Scientist: What is the target?

Colleague: A vertebrate dual specificity protein phosphatase, possibly just one domain of the full protein. The site is mostly loops, flanked by helices, and mixes exposed hydrophobic side chains with charged residues and accessible backbone.

Scientist: Here is the target sequence: RMSDFMVNVLNELLVDEHGLYNLPCDHCDEVFPGILVGDAEIARSIRNLHRLGVTHVLNAAHGTTLMHVETGPAFYEGSGIVYHGIPACDLDSYDLGKFFEEGAEFIEKALSHPKAGRVLVHCREGYSRSPSLVVAFLMLRRGRDVQSALRQVRSCRAIGPNDGFLRQLLHLEYKLAEQREASA

And here is the starting design, a helical minibinder of 71 residues: MSSEEERREEAREFFNQVSDFIAENKEKLTEAEREQLLDAMADLQSGDLLAVRAAILQFSLIKRQVKLRHQ

Predicted structure:
């Protein structure tokens, strides 16, 4: 019941002034210094990734099904781009949270790269799975609360993590708040 | 089973989900949303991968709009 209330609070950050969810206008957007969120089309364009300075690709939709993106280490072979795949499904019931730390670690490695690494975090649409991993990164590695992190990403790209992912981000916030209290 | 056969099976499942959603939520849908869902059902049967994927995304957006509007 409280979880449902807080999910609604987060959803109000995602909709426009008319209460509507919007689709993104561009194939990718830089949502935080060095972090791009994008779709399958930009992920497959190695030339454009090089022009954007992308050194790392995190594919949140690794796989062969209808709503996945079938790339991989072989696809980027010889490009100089470091690849990591997470096989997430855009479903309320999918446990994305088990990948939050894994995704955050990859993003941080990219940003800490000696040659000023930049990371594309993508799924099929750049709308639900990949923005959720970036929000989790901002919470885990940049100290943002869930609303601040979600606002940051949403201000740069129309996004809409599904309600299950929003609940998992709220759960992460609760855990981080407990850790903060325990250390006080 | 081939990846194409798996994708066709997925599209059929989404078709059924859209159909069920319309039946269960008839009074909650706007006319525009109903028309969009009917178009999505047709696209899910089209065999056109781009149209199928667009239909799935349209369905997810409408589901979320309806849920948020009626909470």

How do they fit together?

Colleague: The structures and outcomes are all computed, with no measured affinity behind them. The binder's third helix makes most of the contact, running from the target's Leu66 past Leu23 and Tyr127 to Tyr21 and Asp163. Its first helix also reaches the target's Leu66. Each candidate is compared with the parent, meaning the best design so far.

Scientist: What does R7M do in the binder's first helix?

Colleague: It comes out behind in the prediction. Methionine still rests against the target's Leu66, as Arg7 does, but the binder's Glu10 and Arg53 lose their hydrogen bonds to that leucine's backbone, and its Val52 loses contact too. New packing farther along the third helix apparently doesn't compensate. Arginine may help hold this end in place.

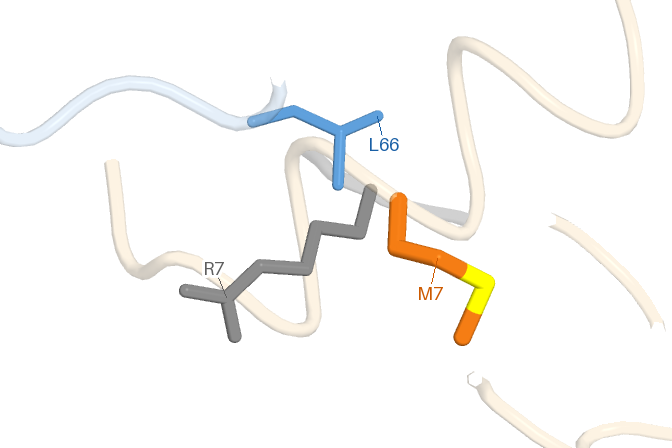
R7M beside the target's Leu66, with the old binder laid onto the new pose, the old side chain gray, the new one orange and target residues blue. Throughout, dashed lines are the polar contacts of just the one model drawn; the text counts only contacts that most of the models share.

Scientist: How about R64T, in the third helix?

Colleague: That is predicted to destabilize the complex greatly. The binder's Arg64 lies against the target's Tyr21 and Gly160, and hydrogen-bonds to Asn11 and the backbone of Gly160 and Pro161. With threonine, no reliable binding arrangement emerges, so there are no new contacts to inspect. A short, branched side chain probably can't reach those partners.

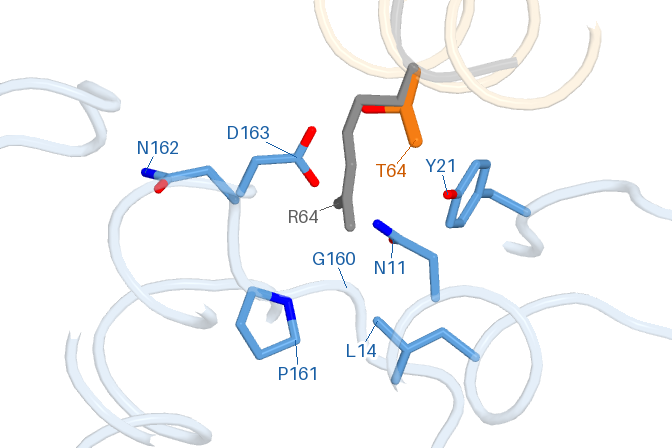
R64T laid onto the parent's pose, near the target's Asn11, Tyr21, Gly160 and Pro161.

Scientist: And V52T together with L68A?

Colleague: The pair falls far behind in the prediction, and the binder's placement becomes uncertain. In the parent, its Val52 touches the target's Leu66 and its Leu68 touches Tyr21. Threonine makes one hydrophobic contact more polar, while alanine trims the other. Either could hurt, and I can't separate them.

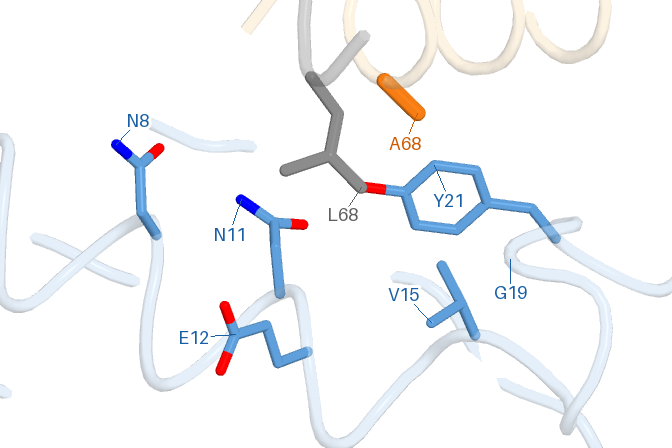
L68A with the target's Asn11, Glu12, Val15, Gly19 and Tyr21.

Scientist: What happens with R53D and Q65F?

Colleague: They are predicted to destabilize the complex severely, leaving no dependable model of the interface. The binder's Arg53 hydrogen-bonds to the backbone of the target's Leu66 and lies against Arg124. Aspartate would remove that like-charge pairing, but it is short and can't donate a hydrogen bond. Meanwhile, the binder's Gln65 bonds to the backbone of the target's Tyr21, which a phenylalanine side chain can't do. Either change could be responsible.

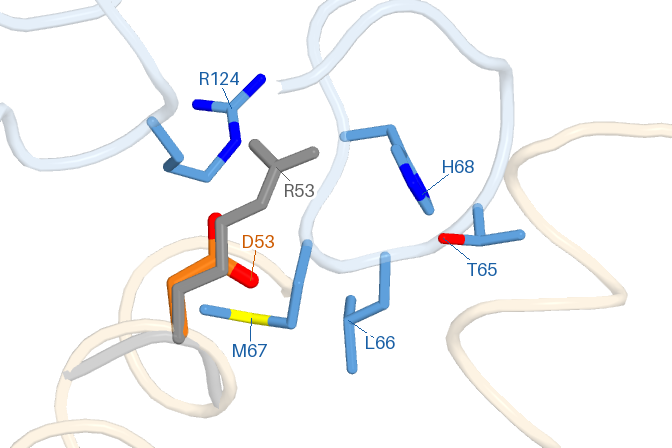
R53D laid onto the parent's pose, beside the target's Leu66 and Arg124.

Scientist: What about Q65L on its own?

Colleague: It also comes out far behind in the prediction, with no trustworthy docking. The binder's Gln65 both touches the target's Tyr21 and hydrogen-bonds to its backbone. Leucine is similar in size but has no amide, which suggests that hydrophobic contact alone is insufficient here.

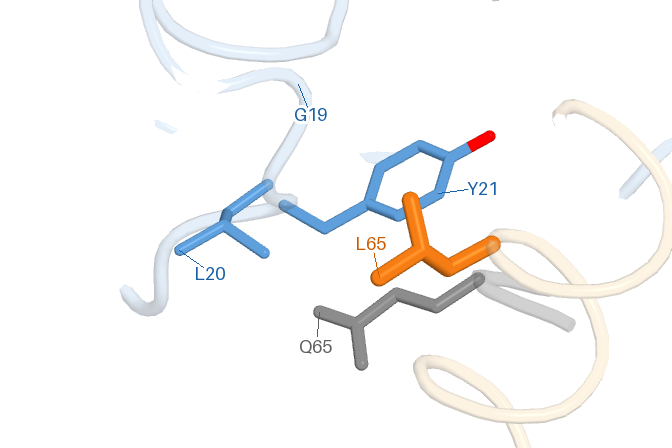
Q65L beside the target's Gly19, Leu20 and Tyr21.

Scientist: Suppose we combine R53L and R64N.

Colleague: The prediction puts that candidate far behind, without settling on a binding position. Both binder arginines hydrogen-bond to target backbone in the parent, Arg53 at Leu66 and Arg64 at Gly160 and Pro161. Leucine has no donor, and asparagine has much less reach. That fits the threonine result at binder position 64, but doesn't isolate either change.

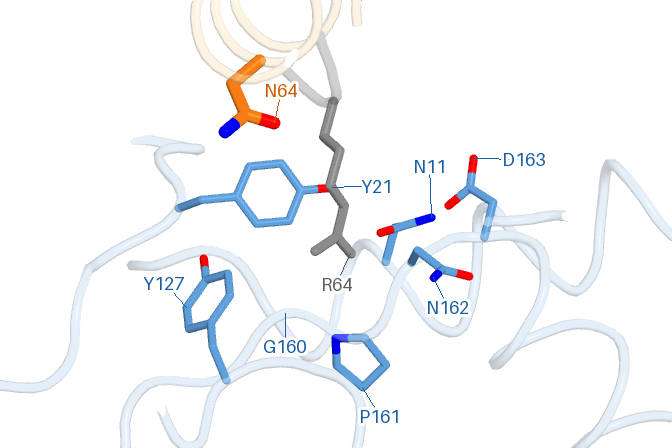
R64N among the target's Asn11, Tyr21, Gly160, Pro161 and Asp163.

Scientist: How do R7V and L68M fare?

Colleague: Together they are predicted to destabilize the complex sharply, and the new contacts can't be read with confidence. Valine shortens the binder's Arg7 beside the target's Leu66 and is less suited to a helix. Methionine puts a more flexible chain where the binder's Leu68 meets the target's Tyr21. R7M makes me suspect position 7, though either could contribute.

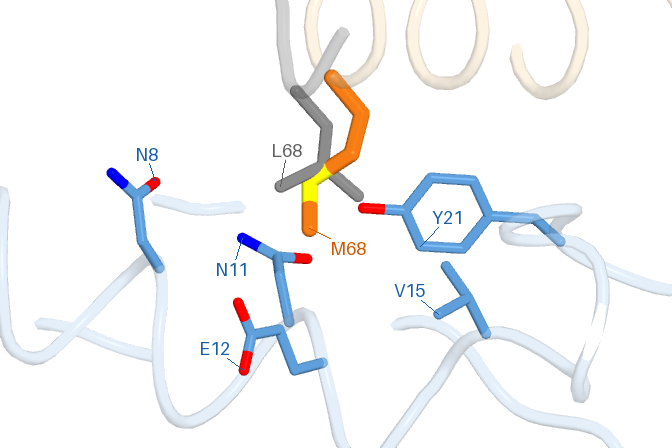
L68M with the target's Asn11, Glu12, Val15 and Tyr21.

Scientist: And Q65W?

Colleague: Far behind the parent in the prediction, with no convincing bound arrangement. Tryptophan can donate a hydrogen bond, but its bulky, rigid ring probably can't place the donor where glutamine does, at the backbone of the target's Tyr21. Taken with leucine, this suggests binder position 65 needs a slender polar side chain.

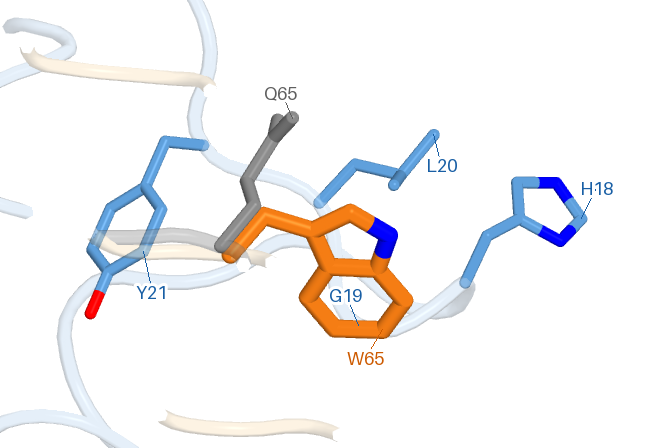
Q65W beside the target's His18, Gly19, Leu20 and Tyr21.

Scientist: What does K67N do?

Colleague: It comes out about level in the prediction, so the parent stays. The binder's Lys67 forms a salt bridge with the target's Asp163 but also sits near the positive Arg167. Asparagine makes no lasting contact with the target, while the binder's Gln65 gains contact with the target's Leu20. Losing an attraction and a repulsion together may roughly cancel.

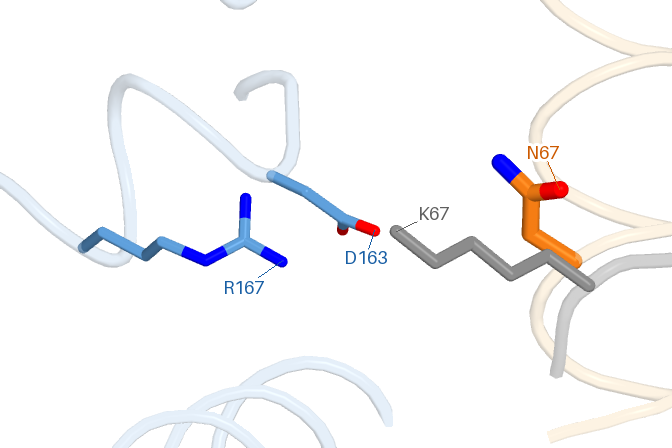
K67N near the target's Asp163 and Arg167.

Scientist: What about R64K?

Colleague: That is predicted to stabilize the complex, and it becomes the parent. Lysine keeps the contacts with the target's Tyr21 and Gly160 and the hydrogen bond to the Pro161 backbone, though it gives up arginine's bonds to Asn11 and Gly160. Next door, the binder's Gln65 gains a hydrogen bond to the backbone of the target's Gly19 and contact with Leu20. Lysine preserves positive charge and much of the reach, and its smaller tip may let this stretch settle better.

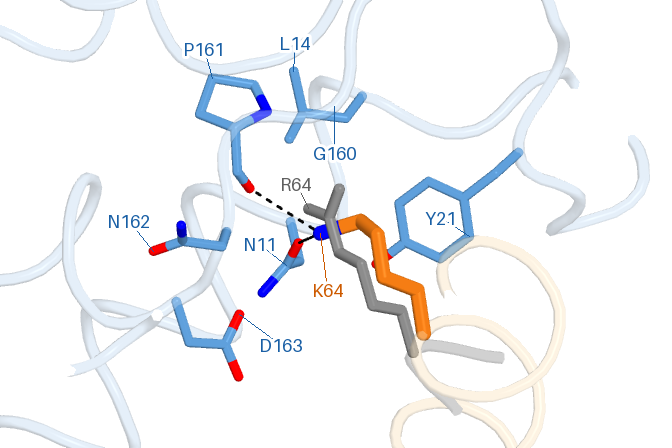
R64K among the target's Asn11, Tyr21, Gly160, Pro161 and Asp163.

Scientist: With Lys64 in the binder, how does L61Y do?

Colleague: A large destabilization is predicted, and the binder has no well-defined placement. Its Leu61 nestles against the target's Leu23 and Tyr127. Tyrosine brings a longer, rigid ring and a hydroxyl, so it may crowd this patch or bury a polar group without a partner.

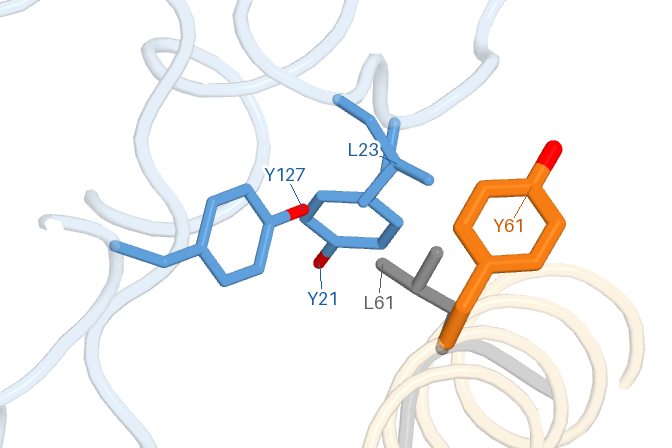
L61Y beside the target's Tyr21, Leu23 and Tyr127.

Scientist: And K64E?

Colleague: It lands far behind in the prediction, with the docking unresolved. The binder's Lys64 lies along the target's Tyr21 and Gly160 and bonds to the Pro161 backbone. Glutamate can't donate that hydrogen bond, and it would bring negative charge near the target's Asp163. Both plausibly count against it.

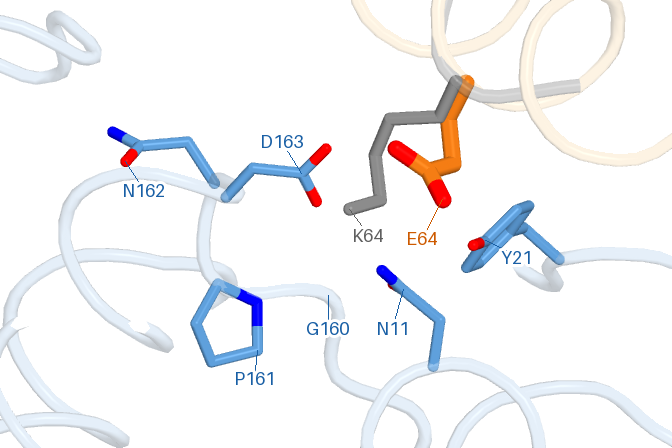
K64E laid onto the parent's pose, near the target's Tyr21, Gly160, Pro161 and Asp163.

Scientist: What happens with L57F?

Colleague: This candidate comes out ahead in the prediction and is carried forward. The binder's Leu57 touches the target's Leu23 and Glu125, and phenylalanine keeps both while extending to Tyr127. The binder's Arg53 also gains a hydrogen bond to the backbone of the target's Thr65. There seems to be room for a broader hydrophobic surface here, although a ring fares poorly one helical turn away at binder position 61.

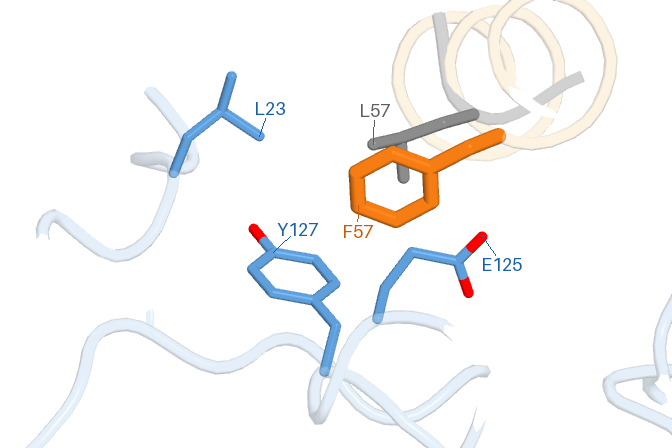
L57F against the target's Leu23, Glu125 and Tyr127.

Scientist: How about S3I with L68F?

Colleague: The pair is predicted to stabilize the complex, and both changes join the parent. The binder's Ser3 only grazes the target's Thr64, whereas isoleucine sits against it. At binder position 68, leucine contacts the target's Tyr21, while phenylalanine spreads across Asn11, Glu12, Val15 and Gly19 as well. The binder's Lys64 also gains a salt bridge with the target's Asp163. Both larger side chains appear to cover unused surface, but neither can be credited alone.

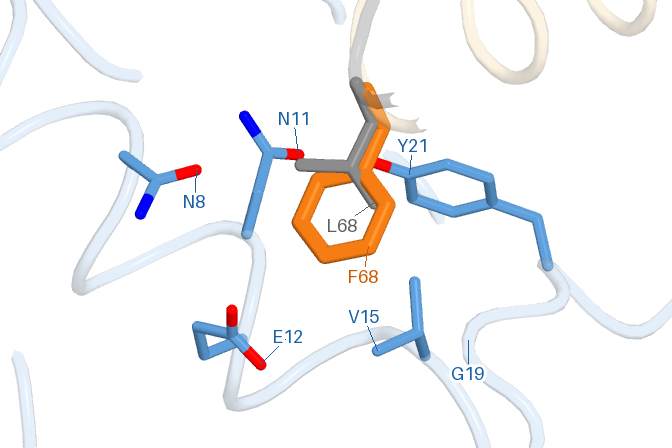
L68F with the target's Asn11, Glu12, Val15, Gly19 and Tyr21.

Scientist: What does L49V do?

Colleague: Predicted stability is essentially unchanged, and the parent keeps Leu49. Either side chain only brushes the target's Leu66, so this position seems peripheral. The binder's Arg53 loses a hydrogen bond to the backbone of the target's His68, without an evident cost.

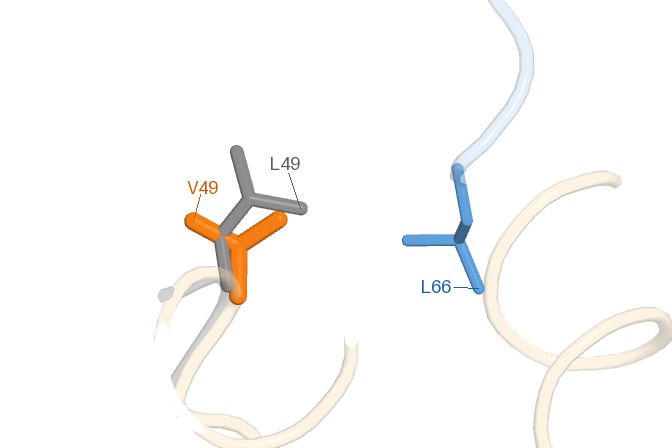
L49V near the target's Leu66.

Scientist: And K64W?

Colleague: That is predicted to destabilize the complex heavily, leaving no credible bound structure. In this parent, the binder's Lys64 touches the target's Tyr21 and Gly160, hydrogen-bonds to Asn11 and the Pro161 backbone, and pairs with Asp163. Tryptophan removes the charge and probably fits poorly where a flexible chain threads between those residues.

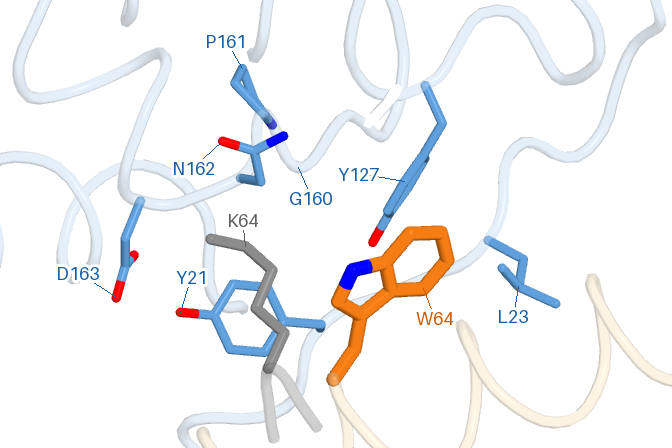
K64W among the target's Tyr21, Tyr127, Gly160, Pro161 and Asp163.

Scientist: Which design is best overall?

Colleague: The one carrying S3I, L57F, R64K and L68F. It comes out far ahead of the start in the prediction, and its interface is modelled with confidence.

Its sequence is: MSIEEERREEAREFFNQVSDFIAENKEKLTEAEREQLLDAMADLQSGDLLAVRAAIFQFSLIKKQVKFRHQ

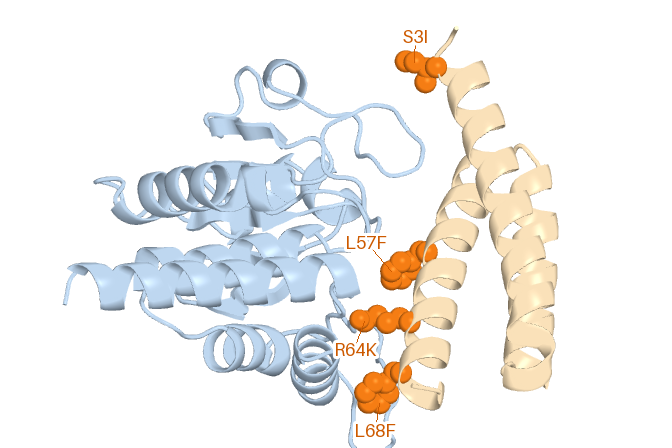
The final complex, with the target pale blue, the binder pale orange and the side chains that differ from the start as orange spheres.

Scientist: So what does this target want from a binder?

Colleague: The predictions favor a long, positive hydrogen-bond donor at binder position 64, with lysine ahead of arginine, reaching the target's Pro161 backbone and Asp163. Beside it they favor Gln65, bonding to the backbone of the target's Gly19 and Tyr21. Over the target's Leu23 and Tyr127, they favor phenylalanine at binder position 57 and leucine at 61. The binder's Phe68 and Ile3 extend the packing at either end, though their support comes as a pair.

Around the target's Leu66, the favored design keeps Arg7, Glu10, Val52 and Arg53, combining hydrophobic contact with hydrogen bonds to the loop's backbone. Of these, only position 7 is changed in isolation. Binder positions 49 and 67 look more tolerant. The predictions argue against short, acidic or bulky aromatic side chains at binder position 64, hydrophobic replacements at 65, tyrosine at 61 and methionine at 7.